Engineer: What makes this site chemically awkward? The target is a tautomerase family protein from Gammaproteobacteria, possibly one domain of it, and the binder is a 92-residue minibinder.

Analyst: It asks for several kinds of contact at once. The target offers a strand whose backbone can pair with a binder strand, greasy and aromatic side chains that need covering, and lysines and glutamines that need polar or charged partners. A side chain that suits one patch can be wrong for its neighbor.

Engineer: These are the starting sequences.
Target: MPLYTVSTFNPIPQDKKQIIAKGITDTHCEITGAPAQFVQVLFFHGIKINKKQIAYVTGSIRSGRDASTKNKIITGFKEVIVNAIVTKQTNDSIGPERVSVVLQDVPAKWAIEGGAIMPEPGQEAEWLEKYAN
Starting binder: MVRKVQRLELKGGQVLELYPINPDPEDIKDIILEAVVGLYANEYGLNFSLEKKIEIIEKFSPGVFKDAEELEKIVDEVIEELEKRKEEEEDN

Backbone model:
């Protein structure tokens, strides 16, 4: 179960939060094949971050994804956030380098969710059948 | 209206909001605590093992929460614990 937390000092407008949460979810699912139900997104504001950054993303993701996959996730998240926060009117030069993304690997057997063991990458469909209403 | 537990306001002026997936209520506290511990450990430069992060989460997650105010209290306590650990590391 990936968990992504977007941290800023100033609050992100509600409509932009919805765009970012959807973009993060879609990016993760497109790259990994995971079902959207596994992706959790949180927003924190009031957080003191590096002045050079507009947002800071921390993520907990399952172990076993290679560096190429992680880089695609990182790159995609930066674009999602920049496109949602930066208006064309204010600055075309503010780009993805102003978003920090840090990912932490978590083995599936160590997942902290209701005592259930999270599925290995590629086995999410079987796990979802257990939770289909 | 806040749809169940979607927004927490903390003593330090921080605000946490959950988007867009509506997880099982039994999992919300653990998800929030994992996010808080991960963020603050990384921001404070605390080099916690995964096992240590789980230990902290379990210490503050004794069961099912009742409402958002209970979660706010728990999250404030976790942040205070992490601030204490940051100060101990800086003093070393």
């Amino acid at each position: 179960m990936p968990l992504y937390t977007v941290s800023t000092f100033n609050p992100i407008p509600q409509d932009k939060k919805q765009i970012i949460a959807k973009g993060i979810t879609d990016t993760h699912c497109e790259i990994t094949g995971a079902p959207a139900q596994f992706v959790q997104v949180l927003f924190f504001h009031g957080i003191k971050i590096n002045k050079k950054q507009i947002a800071y993303v921390t993520g907990s993701i399952r172990s076993g994804r290679d560096a190429s996959t992680k880089n695609k996730i990182i790159t995609g998240f930066k674009e999602v956030i920049v496109n949602a926060i930066v208006t064309k009117q204010t600055n075309d030069s503010i780009g993805p380098e102003r978003v920090s993304v840090v990912l932490q690997d978590v083995p599936a057997k160590w997942a902290i969710e209701g005592g259930a063991i999270m599925p290995e990458p590629g086995q999410e469909a079987e796990w979802l059948e257990k939770y289909a209403n | 209206m806040v749809r169940k537990v979607q927004r927490l306001e903390l003593k330090g002026g921080q605000v946490l909001e959950l988007y867009p997936i509506n997880p099982d209520p039994e999992d919300i506290k653990d998800i929030i605590l994992e996010a808080v511990v991960g963020l603050y450990a990384n921001e404070y430069g605390l080099n916690f093992s995964l096992e240590k992060k789980i230990e902290i989460i379990e210490k503050f997650s004794p069961g099912v929460f009742k409402d958002a105010e209970e979660l706010e209290k728990i999250v404030d306590e976790v942040i205070e614990e992490l601030e204490k650990r940051k100060e101990e590391e800086e003093d070393n």

Analyst: The structures are modelled, and the verdicts reflect predicted interface quality with no experiment behind them, so whether any design binds is unknown. In the model, binder strand 2 pairs with target residues 41 to 45, helix 1 crosses the sheet, and helix 2 reaches target Trp110.

Engineer: Start on helix 2 with I57L, which swaps one greasy side chain for another of equal size. How does it fare?

Analyst: The variant is inferior by the score, so the starting design remains the current lead. Binder Ile57 has no steady contact with the target, and the model gives Leu57 no reliable placement. The contacts don't explain the drop.

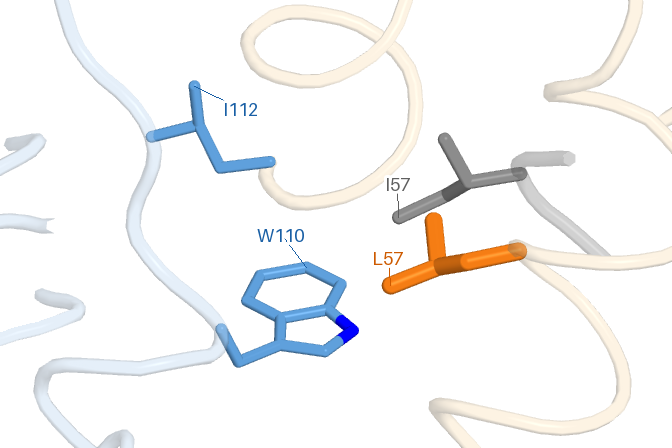
Close-up of I57L near target Trp110 and Ile112, with the old side chain gray, the new one orange and the target's residues blue. Each close-up shows one of several predicted models, with close polar atoms joined by dashes; only those that persist from model to model count as bonds in the text.

Engineer: Now strand 2, with Y19R: an aromatic ring gives way to a long, positive side chain.

Analyst: That mutation is predicted to destabilize the complex, and it is not kept. Binder Tyr19 lies against target Lys17, Gln18, Ala21 and Phe43, while its backbone hydrogen-bonds with Val41. Arg19 can't be placed with confidence. A likely reason is charge, since arginine would bring a second positive group towards Lys17.

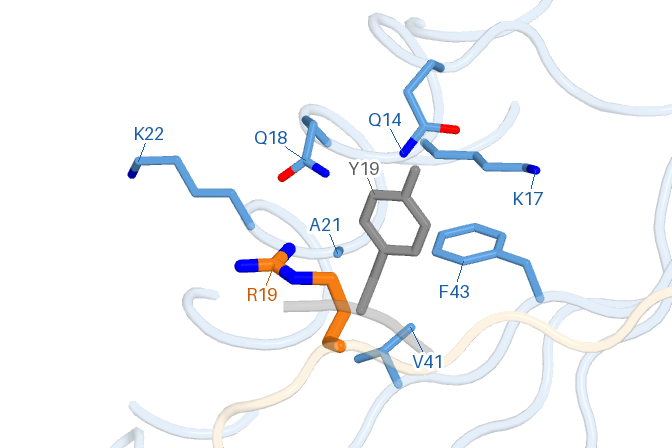
Close-up of Y19R with target Gln14, Lys17, Gln18, Ala21, Lys22, Val41 and Phe43.

Engineer: Two residues back on the same strand, E17Q keeps the shape but removes the negative charge. What happens?

Analyst: By the score it is inferior, and Glu17 stays. Binder Glu17 forms a salt bridge with target Lys17 and pairs through its backbone with Phe43. The model is unsure where Gln17 sits, but a neutral side chain cannot form that salt bridge, which probably accounts for the loss.

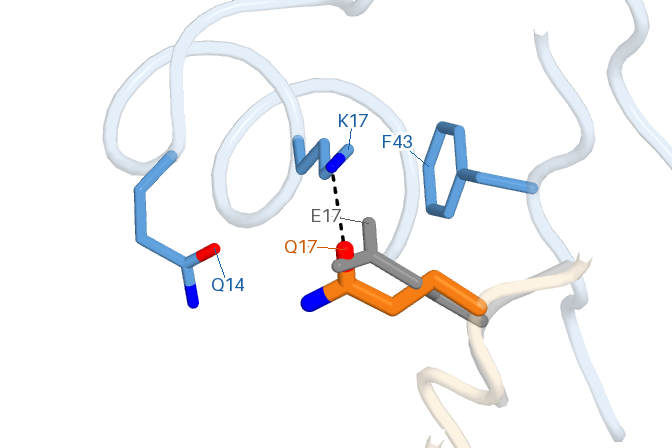
Close-up of E17Q with target Gln14, Lys17 and Phe43.

Engineer: Next is a double variant, V15T + L50P. One mutation is on strand 2 and the other is on helix 2.

Analyst: The pair is predicted to destabilize the complex, so neither is carried forward. Val15 pairs backbone to backbone with target His45 and also rests on it; Leu50 covers Pro107 and Trp110. Neither replacement has a trustworthy position. Proline tends to disrupt helices, so L50P is a plausible culprit, though this variant can't separate the two.

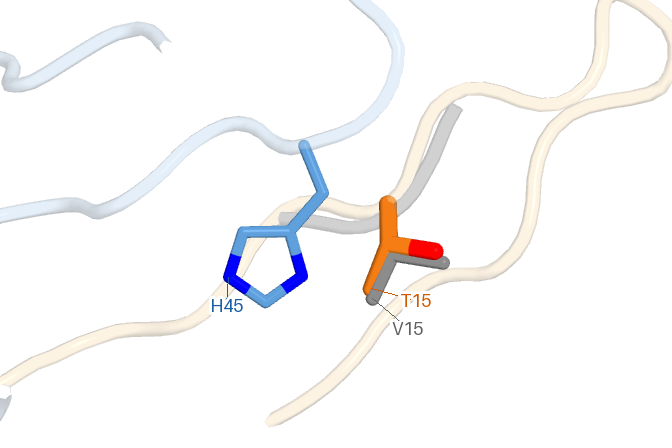
Close-up of V15T with target His45.

Engineer: And L16W, in the middle of strand 2, where a much larger ring replaces leucine?

Analyst: Inferior again, and the lead is unchanged. Leu16 nestles against target Leu42 and Phe44, whereas the pose of Trp16 is unclear. Both side chains are greasy, so size is the likelier problem: tryptophan may be too bulky for the space leucine fills.

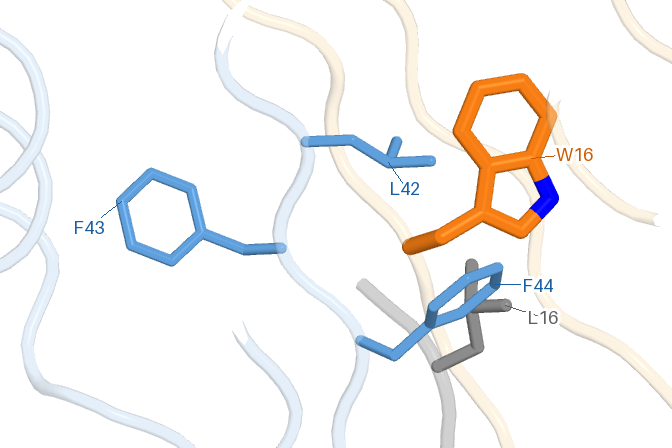
Close-up of L16W with target Leu42, Phe43 and Phe44.

Engineer: On helix 1, E43I trades a negative side chain for a greasy one. Does that help or hurt?

Analyst: It is far superior by the score and becomes the current lead. Glu43 only grazes target Lys48 and Tyr56; Ile43 sits firmly against Tyr56. The gain comes even though binder Ile21 loses its contact with Gln37 and Ile31 loses Gln40. A nonpolar side chain probably suits the tyrosine ring better than a charged one.

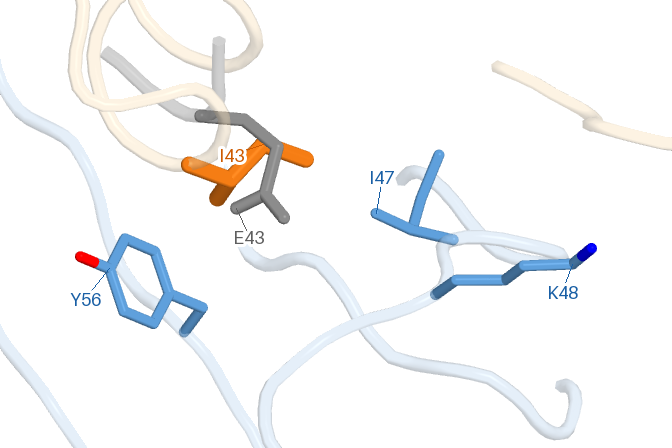
Close-up of E43I with target Ile47, Lys48 and Tyr56.

Engineer: With Ile43 in place, try L18H on strand 2, a greasy residue exchanged for a polar ring.

Analyst: This one is predicted to destabilize the complex, and Leu18 is retained. Yet His18 keeps leucine's contact with target Leu42 and adds a hydrogen bond to Gln40. Elsewhere, binder Ala35 loses Thr5 and Asn42 loses Val102. Those losses may contribute, but the local contacts give no clear reason.

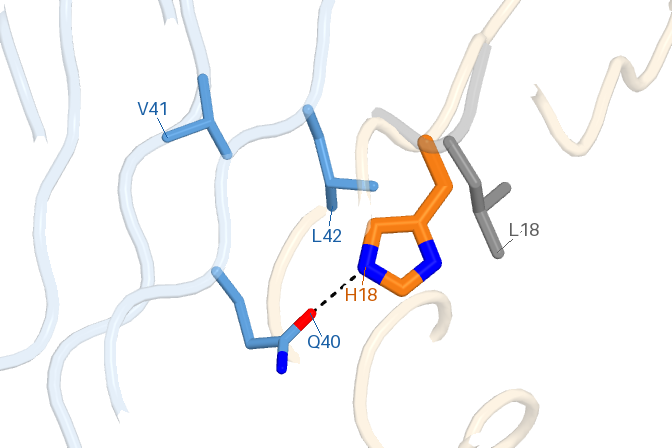
Close-up of L18H with target Gln40, Val41 and Leu42.

Engineer: V15T appeared earlier beside a proline. What does it do alone on the current lead?

Analyst: Alone, it is far inferior by the score, and Val15 stays. The contacts would not suggest this: Thr15 keeps the backbone pairing and the packing with target His45, and gains a further hydrogen bond to that residue. The only recorded loss is binder Tyr19's contact with Gln18, which hardly explains so large a drop.

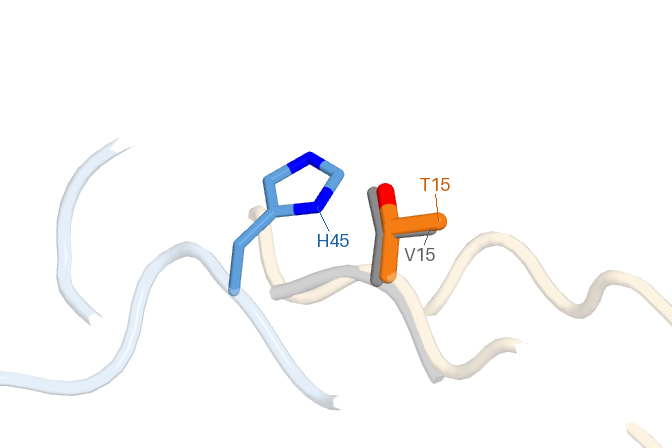
Close-up of V15T with target His45.

Engineer: Now four together: L18H + Y19W + G38Q + N42S. Two are on strand 2 and two on helix 1.

Analyst: The combination is superior, and all four mutations join Ile43 in the current lead. His18 again bonds to target Gln40 while touching Leu42. Trp19 keeps Tyr19's contacts with Lys17, Gln18 and Phe43, adds Gln14, and shows backbone pairing with Val41.

Engineer: And the two on the helix?

Analyst: Gly38 merely brushes target Thr58. Gln38 packs against Thr58 and Gly59, and hydrogen-bonds to the Gly59 backbone and to Ser60. Ser42 gives up Thr58 and Val102 but bonds to Tyr56. The longer side chain at 38 may well help, but no single mutation can claim the gain. L18H, inferior alone, is at least tolerated in this company.

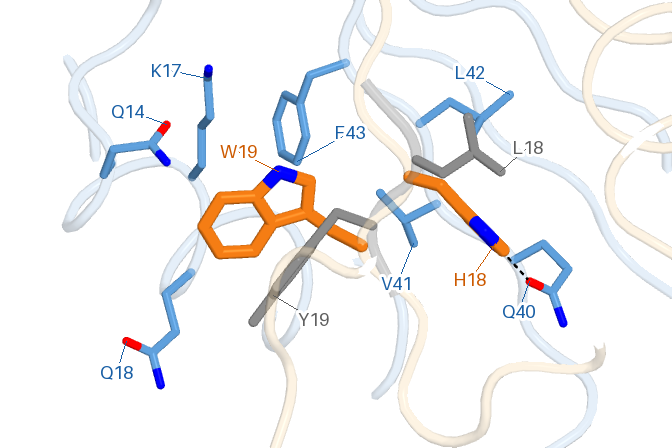
Close-up of Y19W and L18H with target Gln14, Lys17, Gln18, Gln40, Val41, Leu42 and Phe43.

Engineer: Another quadruple: Q14N + E17A + Q38M + K53E. It touches strand 2 and both helices.

Analyst: It is predicted to destabilize the complex strongly, and none of it is kept. In the lead, Gln14 covers target Phe44 and Ile47, Glu17 holds Lys17, Gln38 bonds to Gly59 and Ser60, and Lys53 bonds to Gln104. None of the four new side chains has a dependable pose. Alanine cannot replace the salt bridge to Lys17, which is probably part of the cost.

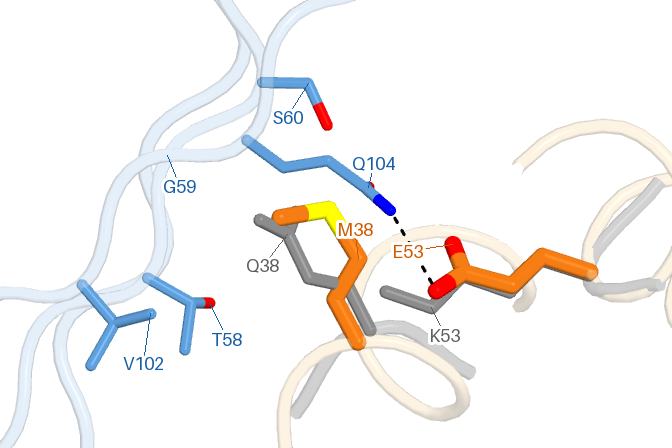
Close-up of Q38M and K53E with target Thr58, Gly59, Ser60, Val102 and Gln104.

Engineer: What about Q14M + L50G, one change on strand 2 and one on helix 2?

Analyst: The variant is far inferior, leaving the current lead as it is. Met14 holds on to target Ile47 but loses Phe44. Gly50 makes no steady contact, so Leu50's cover over Pro107 and Trp110 disappears. Glycine has no side chain to supply that cover, a likely contributor, though the two effects aren't separated.

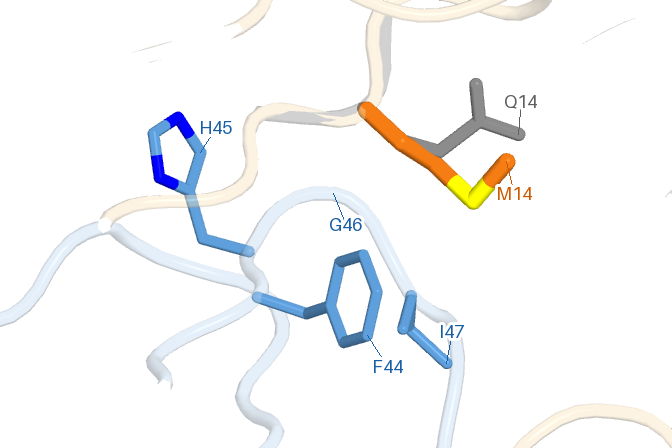
Close-up of Q14M with target Phe44, His45, Gly46 and Ile47.

Engineer: Next comes Q14F + S42D + I43E + I54V, spread over strand 2 and both helices.

Analyst: By the score this is far inferior, and it is set aside. The lead has Gln14 on target Phe44 and Ile47, Ser42 bonded to Tyr56, Ile43 packed on that same tyrosine, and Ile54 against Trp110. The model places none of the replacements convincingly. I43E puts a charge back beside Tyr56, which plausibly hurts, but the other three may matter too.

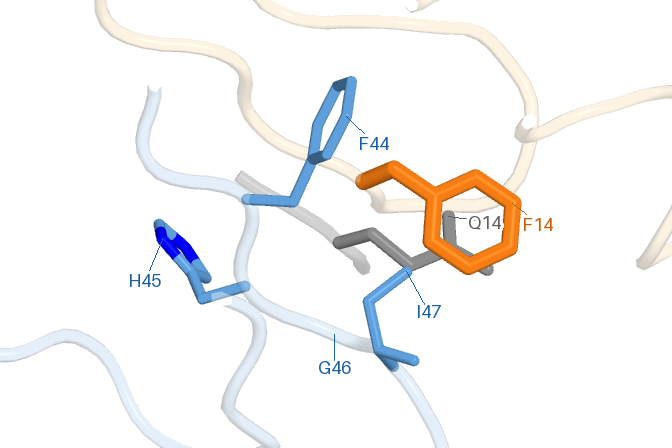
Close-up of Q14F with target Phe44, His45, Gly46 and Ile47.

Engineer: Now a pair, P20S + L39A: one at the end of strand 2, the other on helix 1.

Analyst: Together they are predicted to stabilize the complex, and both enter the current lead. Pro20 only skims target Gln40 and Val41, whereas Ser20's side chain hydrogen-bonds to the Val39 backbone and to Gln40. Ala39 gives up leucine's firm packing on Ser7, Phe44, Ile47 and Tyr56 for light touches.

Engineer: So a smaller side chain isn't necessarily a penalty?

Analyst: Not in this pairing. The new polar bonds at 20 may compensate, but the mutations aren't tested apart. Elsewhere, binder Val2 gains Thr25 and Glu17 packs more closely on Lys17, while Leu10 loses Phe44.

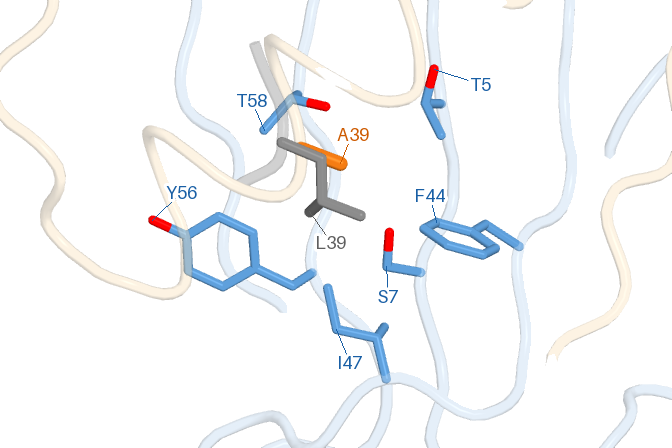
Close-up of L39A with target Thr5, Ser7, Phe44, Ile47, Tyr56 and Thr58.

Engineer: R7Y + W19F + S20L + A35V changes both strands and helix 1. How does that come out?

Analyst: Far inferior by the score, so the lead stands. Arg7 sits near target Lys17, a like charge; Trp19 spans Lys17, Gln18, Ala21 and Phe43; Ser20 holds Val39 and Gln40; Ala35 touches Leu3, Thr5 and Leu42. All four replacements are poorly defined in the model. Leucine cannot make Ser20's side-chain hydrogen bonds, one probable cost among several possible ones.

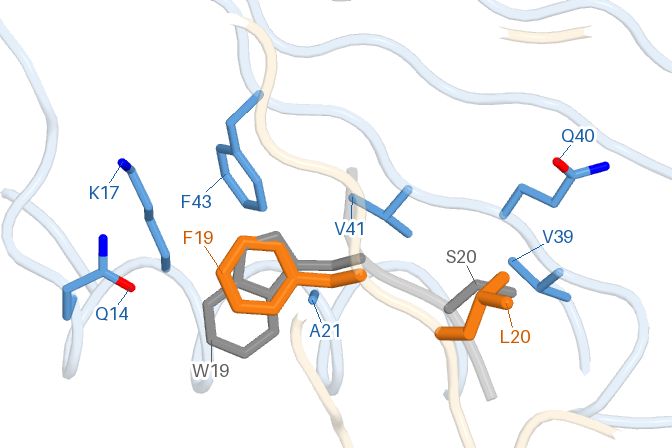
Close-up of W19F and S20L with target Gln14, Lys17, Ala21, Val39, Gln40, Val41 and Phe43.

Engineer: Then a subtle one on helix 1, I32L.

Analyst: It is neither superior nor inferior: the score is about the same, and Ile32 is kept. Both side chains only graze target Leu42. Binder Val36 and Ala39 pick up contacts with Phe44, without a visible benefit. Equal size and similar greasiness probably explain the neutral result.

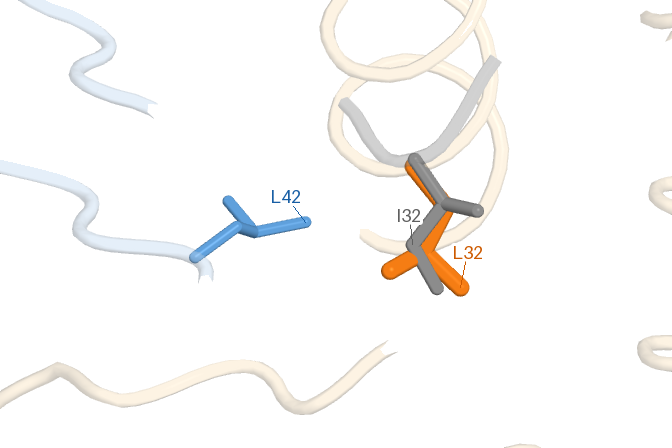
Close-up of I32L with target Leu42.

Engineer: L16R + S20P brings a positive charge to the middle of strand 2 and proline to its end.

Analyst: That pair is predicted to destabilize the complex by a wide margin, and neither mutation is retained. Leu16 rests on target Leu42 and Phe44; Ser20 bonds to Val39 and Gln40. Neither new residue is modelled with confidence. Placing a charge against two greasy side chains is likely unfavorable, though S20P may share the blame.

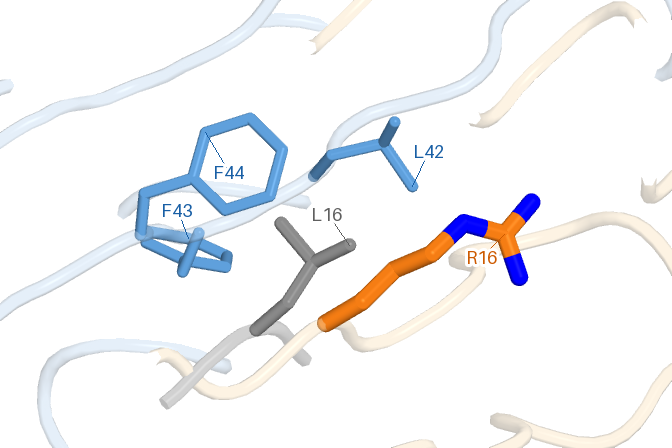
Close-up of L16R with target Leu42, Phe43 and Phe44.

Engineer: Q14R + V15T + Y40L + K53Q includes the threonine that does badly alone. Does it do any better here?

Analyst: Yes, this variant is superior, and all four mutations are carried into the current lead. Arg14 exchanges target Phe44 for Ile47 and keeps Gly46. Thr15 shows the same contacts with His45 as before, including the extra hydrogen bond. Leu40 matches Tyr40 on Phe44 and Ile47, and Gln53 keeps the bond to Gln104 without lysine's packing.

Engineer: Which one drives the gain?

Analyst: That can't be told. Binder Val36 and Ile79 both gain Phe44, while Leu50 loses Pro107. The extra cover on Phe44 may help, and V15T evidently depends on its surroundings.

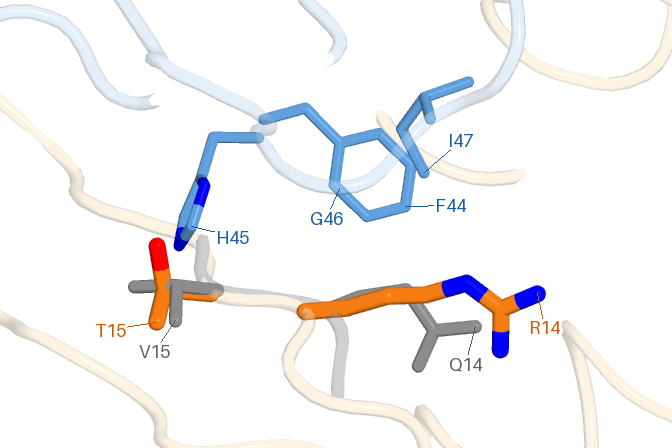
Close-up of Q14R and V15T with target Phe44, His45, Gly46 and Ile47.

Engineer: And E17D + I31W + I32V + E34T, with one mutation on strand 2 and three on helix 1?

Analyst: It is far inferior, and the lead keeps its own residues. Locally, much looks sound. Asp17 retains the salt bridge to target Lys17 and the pairing with Phe43, Trp31 reaches Met1, Leu3, Gln40, Ala116 and Ile117, Val32 packs on Leu42, and Thr34 stays on Leu3. However, Gln38 loses Thr58 and its bond to the Gly59 backbone, and Ile79 loses Phe44. Those losses may matter, but the contacts don't account for the size of the drop.

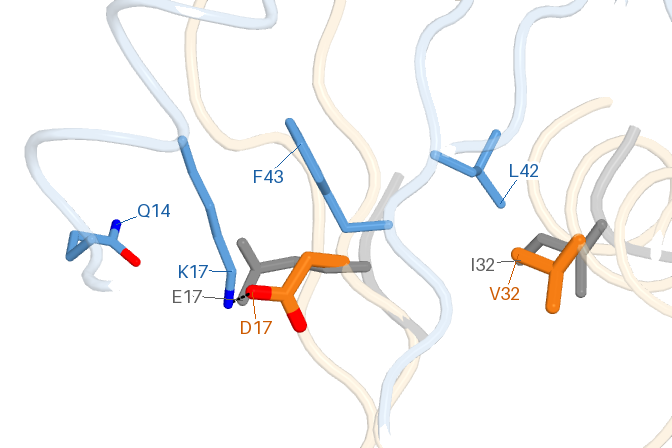
Close-up of E17D and I32V with target Gln14, Lys17, Leu42 and Phe43.

Engineer: Which design finishes best, then?

Analyst: The lead carrying Q14R + V15T + L18H + Y19W + P20S + G38Q + L39A + Y40L + N42S + E43I + K53Q. It is far superior to the starting design by the score, and its interface is modelled with confidence.
Final binder: MVRKVQRLELKGGRTLEHWSINPDPEDIKDIILEAVVQALASIYGLNFSLEKQIEIIEKFSPGVFKDAEELEKIVDEVIEELEKRKEEEEDN

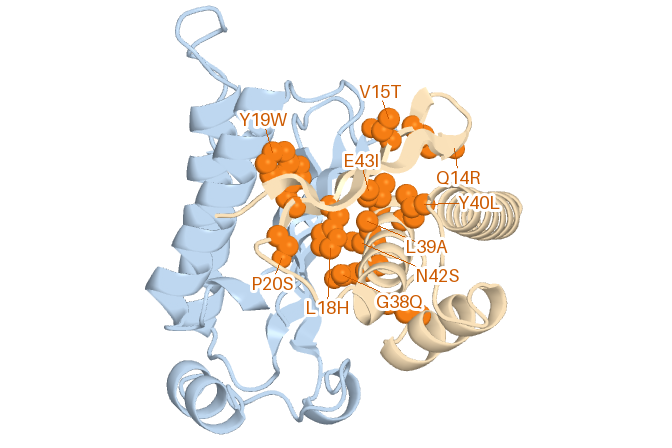
The whole final complex, with the target pale blue, the binder pale orange and the side chains that differ from the start shown as orange spheres.

Engineer: What does this target want from a binder?

Analyst: The predictions favor a strand that pairs with target residues 41 to 45 and carries a different side chain at each step. Position 17 wants a negative charge for Lys17: removing it alone is costly, and shortening it to aspartate appears only in a poor combination. Position 16 wants leucine against Leu42 and Phe44, with tryptophan failing alone and arginine in a pair. At 19, favor a large aromatic and avoid arginine; tryptophan does well in company. Serine at 20 suits Val39 and Gln40, while leucine and proline there appear only in losing sets.

Engineer: And on the helices?

Analyst: Position 43 gives the clearest lesson: use a greasy side chain against Tyr56, not glutamate. Glutamine at 38 can bond to Gly59 and Ser60, and serine at 42 to Tyr56. On helix 2, keep leucine at 50 and isoleucine at 54 near Trp110, and a polar residue such as glutamine at 53 for Gln104. Support for these choices, apart from 43, comes from combinations, so it is weaker.

Engineer: Where is the most caution needed?

Analyst: At 15 and 18, where threonine and histidine lose alone yet belong to winning sets, and at 14, where arginine wins only in a group. Retest such mutations whenever their neighbors change, and don't judge a variant by its contacts alone: some that keep or gain them still score far worse.